The binder covers a surface of helices, strands and loops on PTS glucose transporter subunit IIA from Bacillota, where exposed hydrophobic side chains lie among charged ones, mostly acidic.

Target sequence: MGFLNMFKKKETLPNIPDDKMVSVCDGEMIPAKDIKDEMFSKEVLGKTVGFIPISKEIVAPCNGVLEVMFSTGHAFAIRMKDGTGVLVHVGINTVDLDGKGFNVHVKQGSHVKAGQKIVDVDLEMVKEAGYDPTTMLIITEGVDNKEYSFSSFGQKTKAEVVL

Starting nanobody (VHH): EVQLVESGGGLVQPGGSLTLSCAASGFTFSKNTMAWYRQAPGKKRELVAGINRSGRPKYMDSVKGRFTISRDNAKNSVYLQMNSLRAEDTAVYYCATMPFRENSRNGGLHLTRLWGQGTLVTVSS

Folding the sequences together gives this model.
């Protein structure tokens, strides 16, 4: 008899408050100005931070409703309880991959929790195809009188609180 | 079908002014960021100004203080007021959007740089 681990560790999502945001991946959080695309780096879409990912998992940055889930997996949007709109854009121009290298795990319209896996990205395939895997977290719709201040830049672990 | 139609380009003397307009259709205009880009001969297309859904503008440094972007959600239009024009402002100007579109079949964010056909601005004496 192999002694199987009868009590496998369950994956548990952190209990993150509804007003917090977390890192969407393992990787380096960078300021918007360092993103190599002017629409993102000038924050035209809203308050933006970037992540240079080192692993495949892209997780929900916040609790809410997954209002948009592109079938290509390159972007998704969450509506928070307070009405804040949050967009995650995985890589730059990665829609051109037409879903290759992306594995989507959650359907549009689902309720999601911060840290819940949304999409897996084959980072090596993305880079080999000539695309920048930098992933943007964007507050596209802020609420009145709410400030959105991200924590210091640098190395982050997925689901680490950053706002 | 998303359509962006620019107008208002033309020939103008240095120091002059022009107003560019862009009429938009085929998406929920009030919920989307709009932008102006330009492309001079032999150069890459570059962002000039952007305006988010709440009306907050962003500008390149080279046009700050001279250009003003604005939007009118009732008319589904975005404008670029260009003052104190210089020869280096000569370019084809493009209206652009990054639409946040539900249920896009083929990656709606690839279409985030949807362009009009452009309007030519020539600044020459």
């Amino acid at each position: 008899m192999g002694f199987l681990n009868m009590f496998k560790k369950k994956e548990t999502l952190p209990n993150i408050p509804d007003d917090k945001m977390v890192s969407v991946c393992d990787g380096e959080m960078i300021p918007a100005k360092d993103i190599k695309d002017e629409m993102f780096s000038k924050e035209v879409l809203g308050k933006t931070v970037g992540f240079i990912p080192i692993s495949k998992e892209i997780v929900a940055p916040c609790n809410g409703v997954l209002e948009v889930m592109f079938s290509t997996g390159h972007a998704f949007a969450i509506r928070m309880k307070d009405g804040t709109g949050v967009l995650v854009h995985v890589g730059i121009n990665t829609v051109d991959l037409d879903g290759k290298g992306f594995n989507v795990h959650v359907k549009q319209g689902s309720h999601v929790k911060a840290g819940q896996k949304i999409v897996d990205v084959d980072l090596e395939m993305v880079k080999e195809a000539g695309y920048d895997p930098t992933t943007m977290l964007i507050i596209t719709e802020g609420v009145d009188n709410k400030e959105y201040s991200f924590s210091s830049f640098g190395q982050k672990t997925k689901a680490e609180v950053v706002l | 079908e998303v359509q962006l139609v620019e107008s208002g380009g033309g020939l103008v003397q240095p120091g002059g002014s022009l107003t560019l307009s862009c009429a938009a259709s085929g998406f929920t205009f009030s919920k989307n960021t709009m932008a102006w880009y330009r492309q001079a001969p032999g150069k890459k297309r570059e962002l000039v100004a952007g305006i988010n859904r709440s009306g907050r503008p962003k500008y390149m440094d080279s046009v700050k203080g001279r250009f003003t972007i604005s939007r009118d959600n009732a008319k589904n239009s975005v404008y670029l007021q260009m003052n104190s024009l210089r020869a280096e402002d000569t370019a084809v100007y493009y209206c652009a959007t990054m639409p946040f579109r539900e249920n896009s079949r083929n990656g709606g964010l690839h279409l985030t740089r949807l362009w009009g056909q452009g309007t030519l601005v020539t600044v020459s004496s």

Numbering is sequential along each chain and follows no antibody scheme. Every structure here is predicted, and every binding outcome is computed from those structures rather than measured.

At the start, binder T33 in CDR1 rests on target V44 and L45, while framework Y37 and L47 meet the target helix carrying E38, M39 and K42. CDR3 spreads across target F40, V68 and F70. Each mutant carries substitutions in the template, the best binder so far.

Say we engineer G108D into CDR3: gain, loss, or no real change in predicted binding? Loss. Binder G108 has no regular partner on the target, and the mutant cannot be placed reliably, so contacts do not explain this. The loop may need glycine's flexibility.

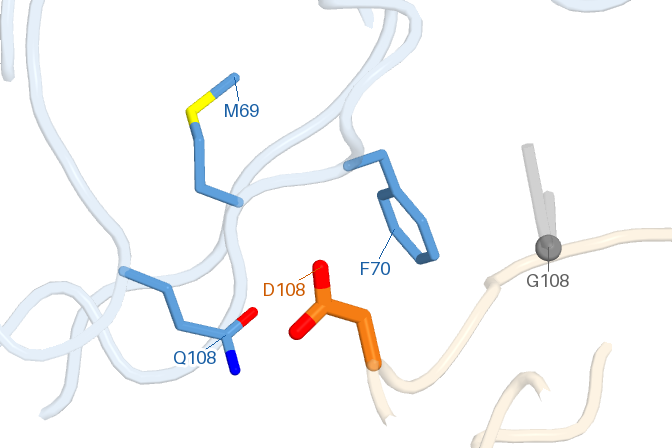
G108D is overlaid on the template's pose near target M69, F70 and Q108, with the old side chain gray, the new one orange and target residues blue. Only one of the repeated predictions is pictured each time, with dashes for its possible hydrogen bonds; the discussion ignores those that don't recur across predictions.

Does F100E make the binder stickier in the prediction? Yes, stickier, and this mutant becomes the template. In CDR3, phenylalanine lies against target V68 and A77, whereas glutamate leans on target L45. Binder R101 gains a salt bridge to target E67, and framework M60 settles against target E38 and K42. The benefit may come from this wider adjustment more than from the new charge.

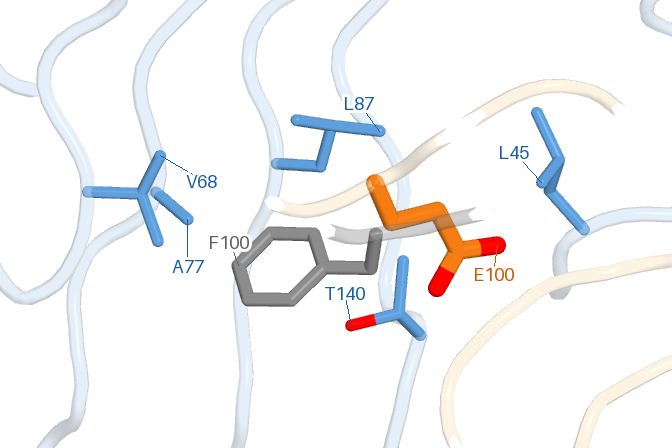
F100E is shown with target L45, V68, A77, L87 and T140.

What do G50A and R101M together do to predicted affinity? They lower it sharply, leaving no dependable pose. In the template, G50 in CDR2 grazes target V44, while binder R101 pairs with target E67 and rests on V68. Methionine cannot keep that salt bridge, although crowding by alanine could also contribute.

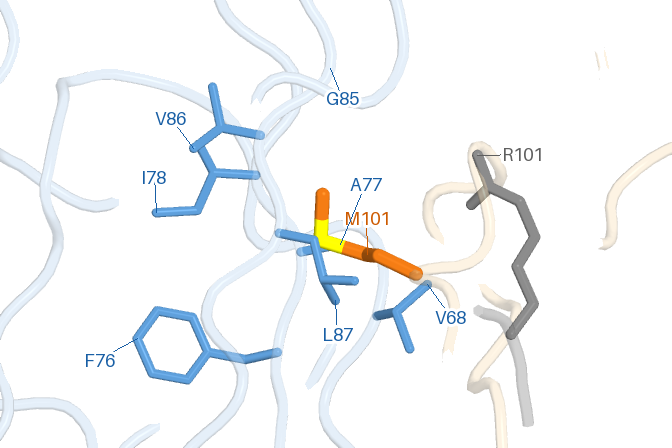
R101M is overlaid on the template's pose among target V68, A77 and L87.

Do R53L, L109P and L111V reduce predicted binding? No, they increase it, and all three enter the template. In CDR2, R53 forms a salt bridge with target E141 but sits near positive target R79. Leucine still lies against E141 and may relieve that repulsion, though binder K31 now approaches R79. In CDR3, position 109 has no lasting contact and 111 only brushes target V95, before and after, while binder T112 stops leaning on V95. No substitution can be credited alone.

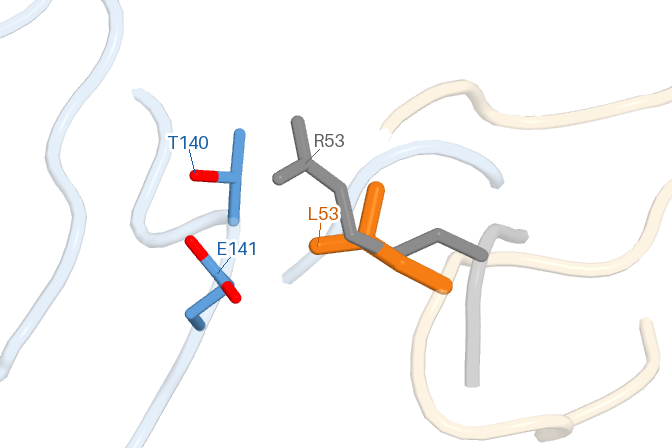
R53L is shown beside target T140 and E141.

Say we introduce R56Q, V111Y and R113Y: gain, loss, or no real change in modelled binding? A large loss. Binder position 56 gives up faint contact with target E43 and G46, and 111 still just skims target V95. Binder 113 trades its salt bridge to target D37 for packing against M39, plausibly a poor exchange, though the effects cannot be separated.

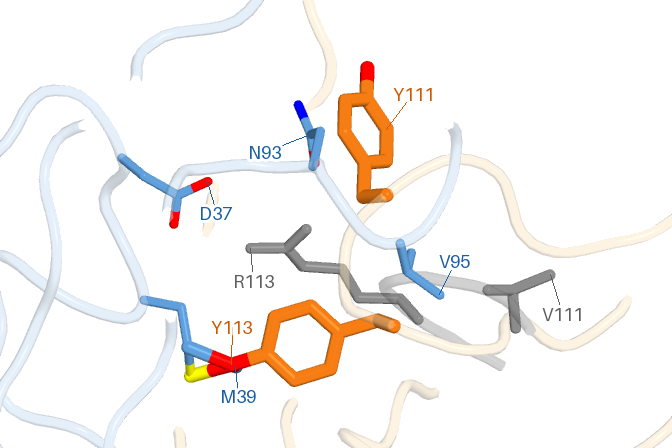
R113Y and V111Y are shown with target D37, M39, N93 and V95.

Is N52T expected to make the binder stickier? No, far less sticky. N52 in CDR2 sits against target L45, and the mutant has no trustworthy placement. Threonine branches close to the backbone, which may fit this spot poorly.

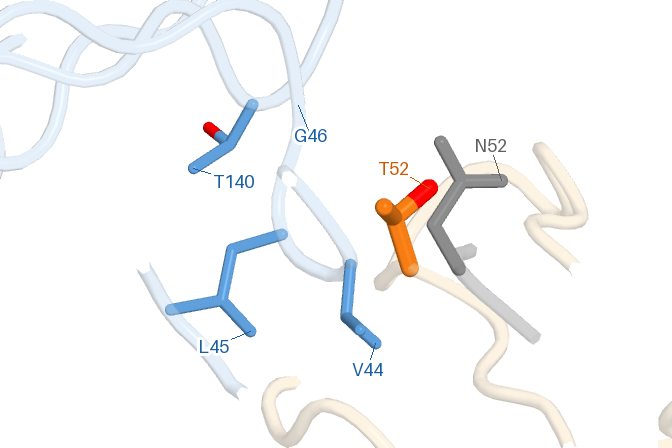
N52T is shown with target V44, L45, G46 and T140.

What do T33I, P99M and R101M do to computed affinity? They lower it greatly, and the pose becomes uncertain. In the template, binder T33 rests on target L45, P99 grazes target F70, and R101 pairs with target E67. Added bulk at the first two positions, the missing charge at the third, or both could be responsible.

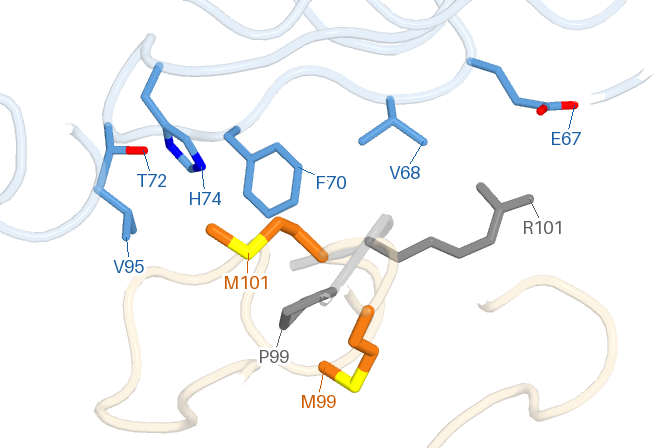
R101M and P99M are overlaid on the template's pose near target E67, V68, F70 and H74.

Do T33M and E102L reduce predicted binding? Yes, severely, with no reliable pose. Methionine puts a longer side chain where binder T33 meets target L45. In CDR3, E102 lies against target F70 and hydrogen-bonds to the side chain and backbone of target S71. Leucine's side chain cannot make those bonds, but either substitution might cause the loss.

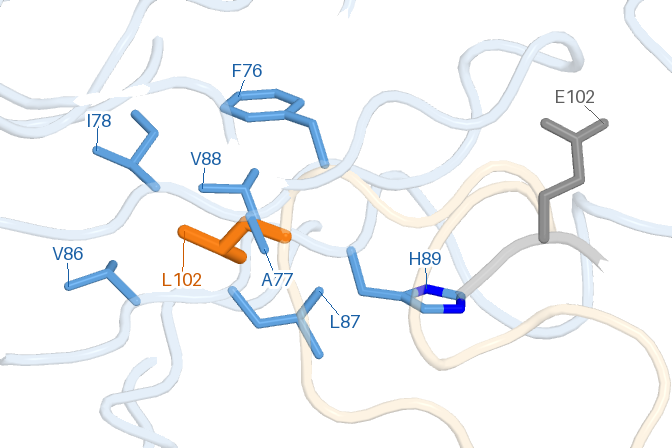
E102L is overlaid on the template's pose with target F76, A77, L87 and H89.

Say we build H110L into CDR3: gain, loss, or no real change in predicted binding? No real change, so the template stays. Histidine touches target T72 and V95 and hydrogen-bonds to target D98, while leucine finds no consistent partner. Those contacts apparently add little.

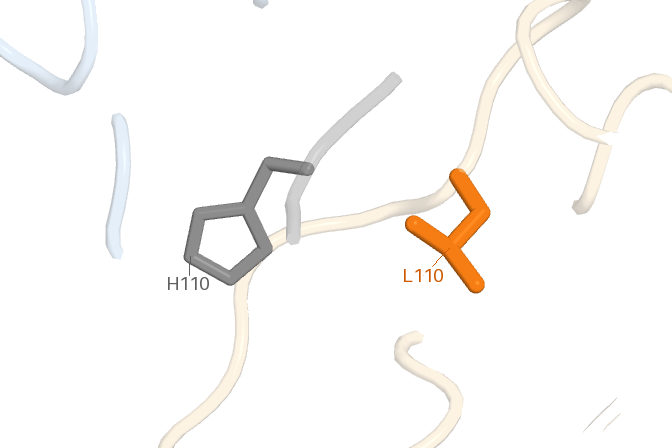
H110L is shown with the template laid onto the mutant's pose and no target residue close enough to draw.

Does E102R make the modelled binder stickier? No, much less sticky, and it cannot be placed with confidence. A longer, positive side chain replaces the glutamate that engages target F70 and S71. Like leucine, arginine lacks glutamate's hydrogen-bond-accepting oxygens, which may matter in this template.

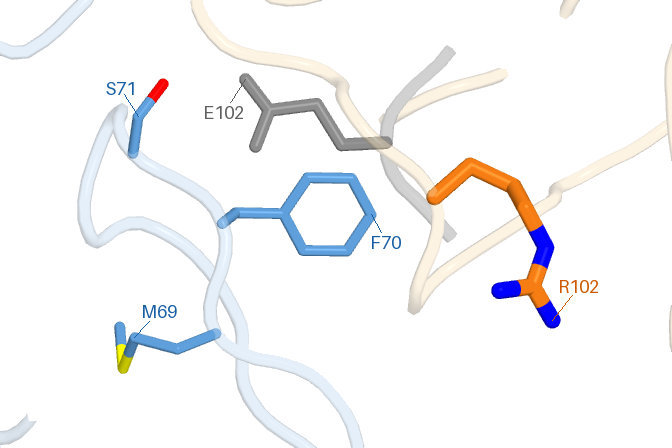
E102R is overlaid on the template's pose beside target M69, F70 and S71.

What does T112G do to predicted affinity? It raises it, and the template takes on the glycine. T112 in CDR3 hydrogen-bonds to target N93, whereas glycine merely brushes target V95. The contacts do not explain the gain, though a freer backbone might help the loop settle.

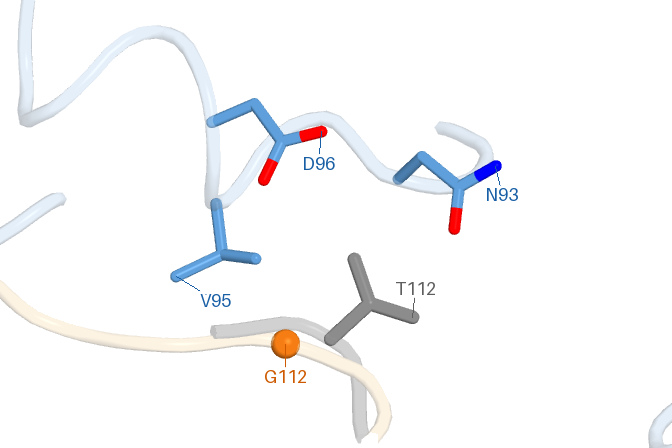
T112G is shown with target N93, V95 and D96.

Do H110L and R113P reduce computed binding? Yes, by a lot, and no convincing pose emerges. In this template, binder H110 hydrogen-bonds to target S71 and touches T72, while binder R113 pairs with target D37. Since H110L alone is tolerated in the earlier template, suspicion falls on proline, which removes the charge and constrains the backbone.

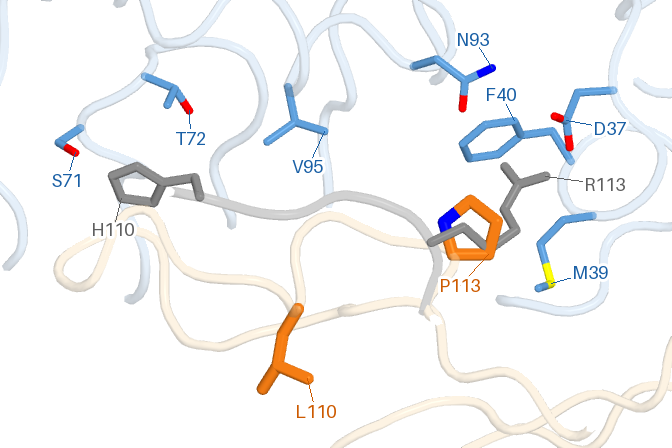
H110L and R113P are overlaid on the template's pose near target D37, M39, S71 and T72.

Say we engineer L53I and P99G: gain, loss, or no real change in predicted binding? Gain, and both join the template. Binder 53 still rests on target E141, and 99 still grazes target F70. Elsewhere, framework L47 reaches target M39, and binder N103 meets target F70 and hydrogen-bonds to the backbone of target M69. Binder R101 leaves target V68, and E102 loses its packing against target F70 and its bond to the S71 backbone. Glycine may let CDR3 rearrange, but neither substitution is tested alone.

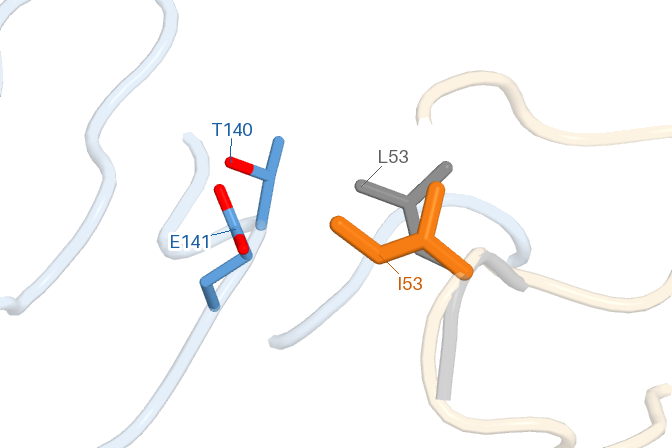
L53I is shown beside target T140 and E141.

Are R101A, E102N and R105Y predicted to make the binder stickier? No, less sticky. Alanine loses the salt bridge to target E67, while binder 102 only skims target F70 either way. Binder 105 goes from brushing target S71 to lying against Q108. Binder E100 also parts from target L45, N103 from the target M69 backbone, and V111 from target F70, so the tyrosine's new contact seems too little compensation.

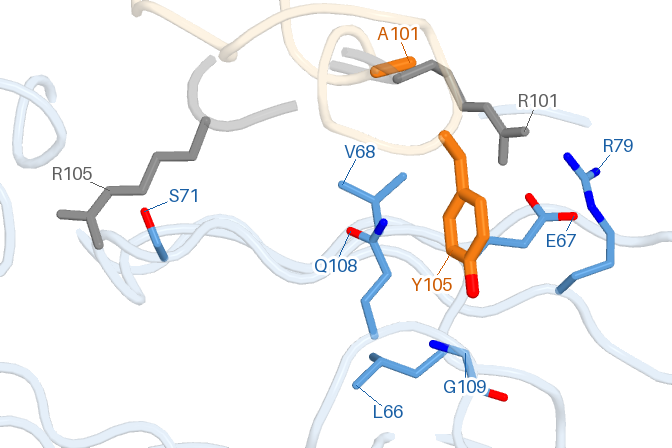
R101A and R105Y are shown with target E67, S71, R79 and Q108.

What does T33P do to expected affinity? It lowers it steeply. Proline still meets target L45, but the pose shifts. Binder E100 moves from target L45 to F70, framework L47 picks up target K42, and binder R101 loses its salt bridge to target E67 while moving away from R79. Proline's rigid ring may distort CDR1 and so displace the binder.

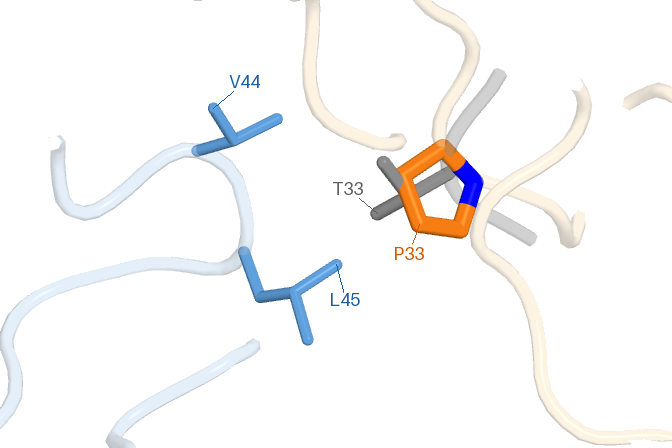
T33P is shown with target V44 and L45.

The best design overall carries R53I, P99G, F100E, L109P, L111V and T112G. It is predicted to bind far better than the start, with a confidently modelled interface.

Final sequence: EVQLVESGGGLVQPGGSLTLSCAASGFTFSKNTMAWYRQAPGKKRELVAGINISGRPKYMDSVKGRFTISRDNAKNSVYLQMNSLRAEDTAVYYCATMGERENSRNGGPHVGRLWGQGTLVTVSS

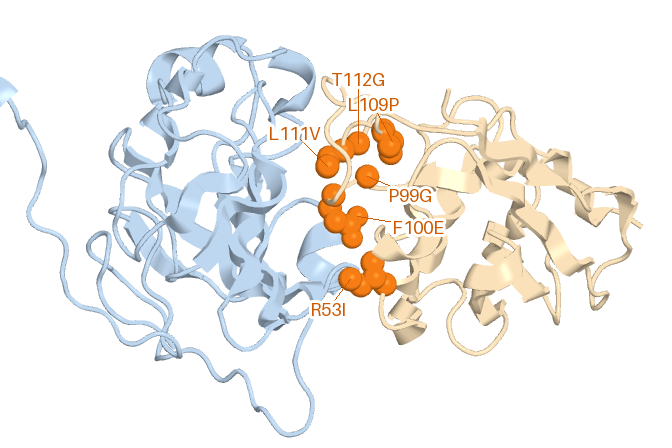
The whole final complex is shown with the target pale blue, the binder pale orange and side chains that differ from the start as orange spheres.

The predictions favor a binder that covers the target's hydrophobic side chains and pairs with nearby charges. Binder T33, N52 and E100, all polar, surround target L45, with E100 also reaching target L87. Hydrophobic binder Y37, L47 and M98 cover target M39. Binder N103 and V111 cover target F70, with the asparagine also bonding to the target backbone. Along the target's E38 to V44 stretch, binder K58 and M60 supply packing, and framework D61 pairs with target K42.

They also favor arginine at binder 101, facing target E67, and probably at 113, although its bridge to target D37 is seen only in earlier templates. An uncharged, branched side chain seems to suit binder 53 beside target E141, and glycine seems to suit 99, 108 and 112. The evidence for 53, 99, 101 and 113 comes only from combined substitutions. The changes to avoid, as modelled, are proline and perhaps bulkier residues at binder 33, threonine at 52, arginine and perhaps leucine at 102, aspartate at 108, and removing the positive charge at 101 or 113.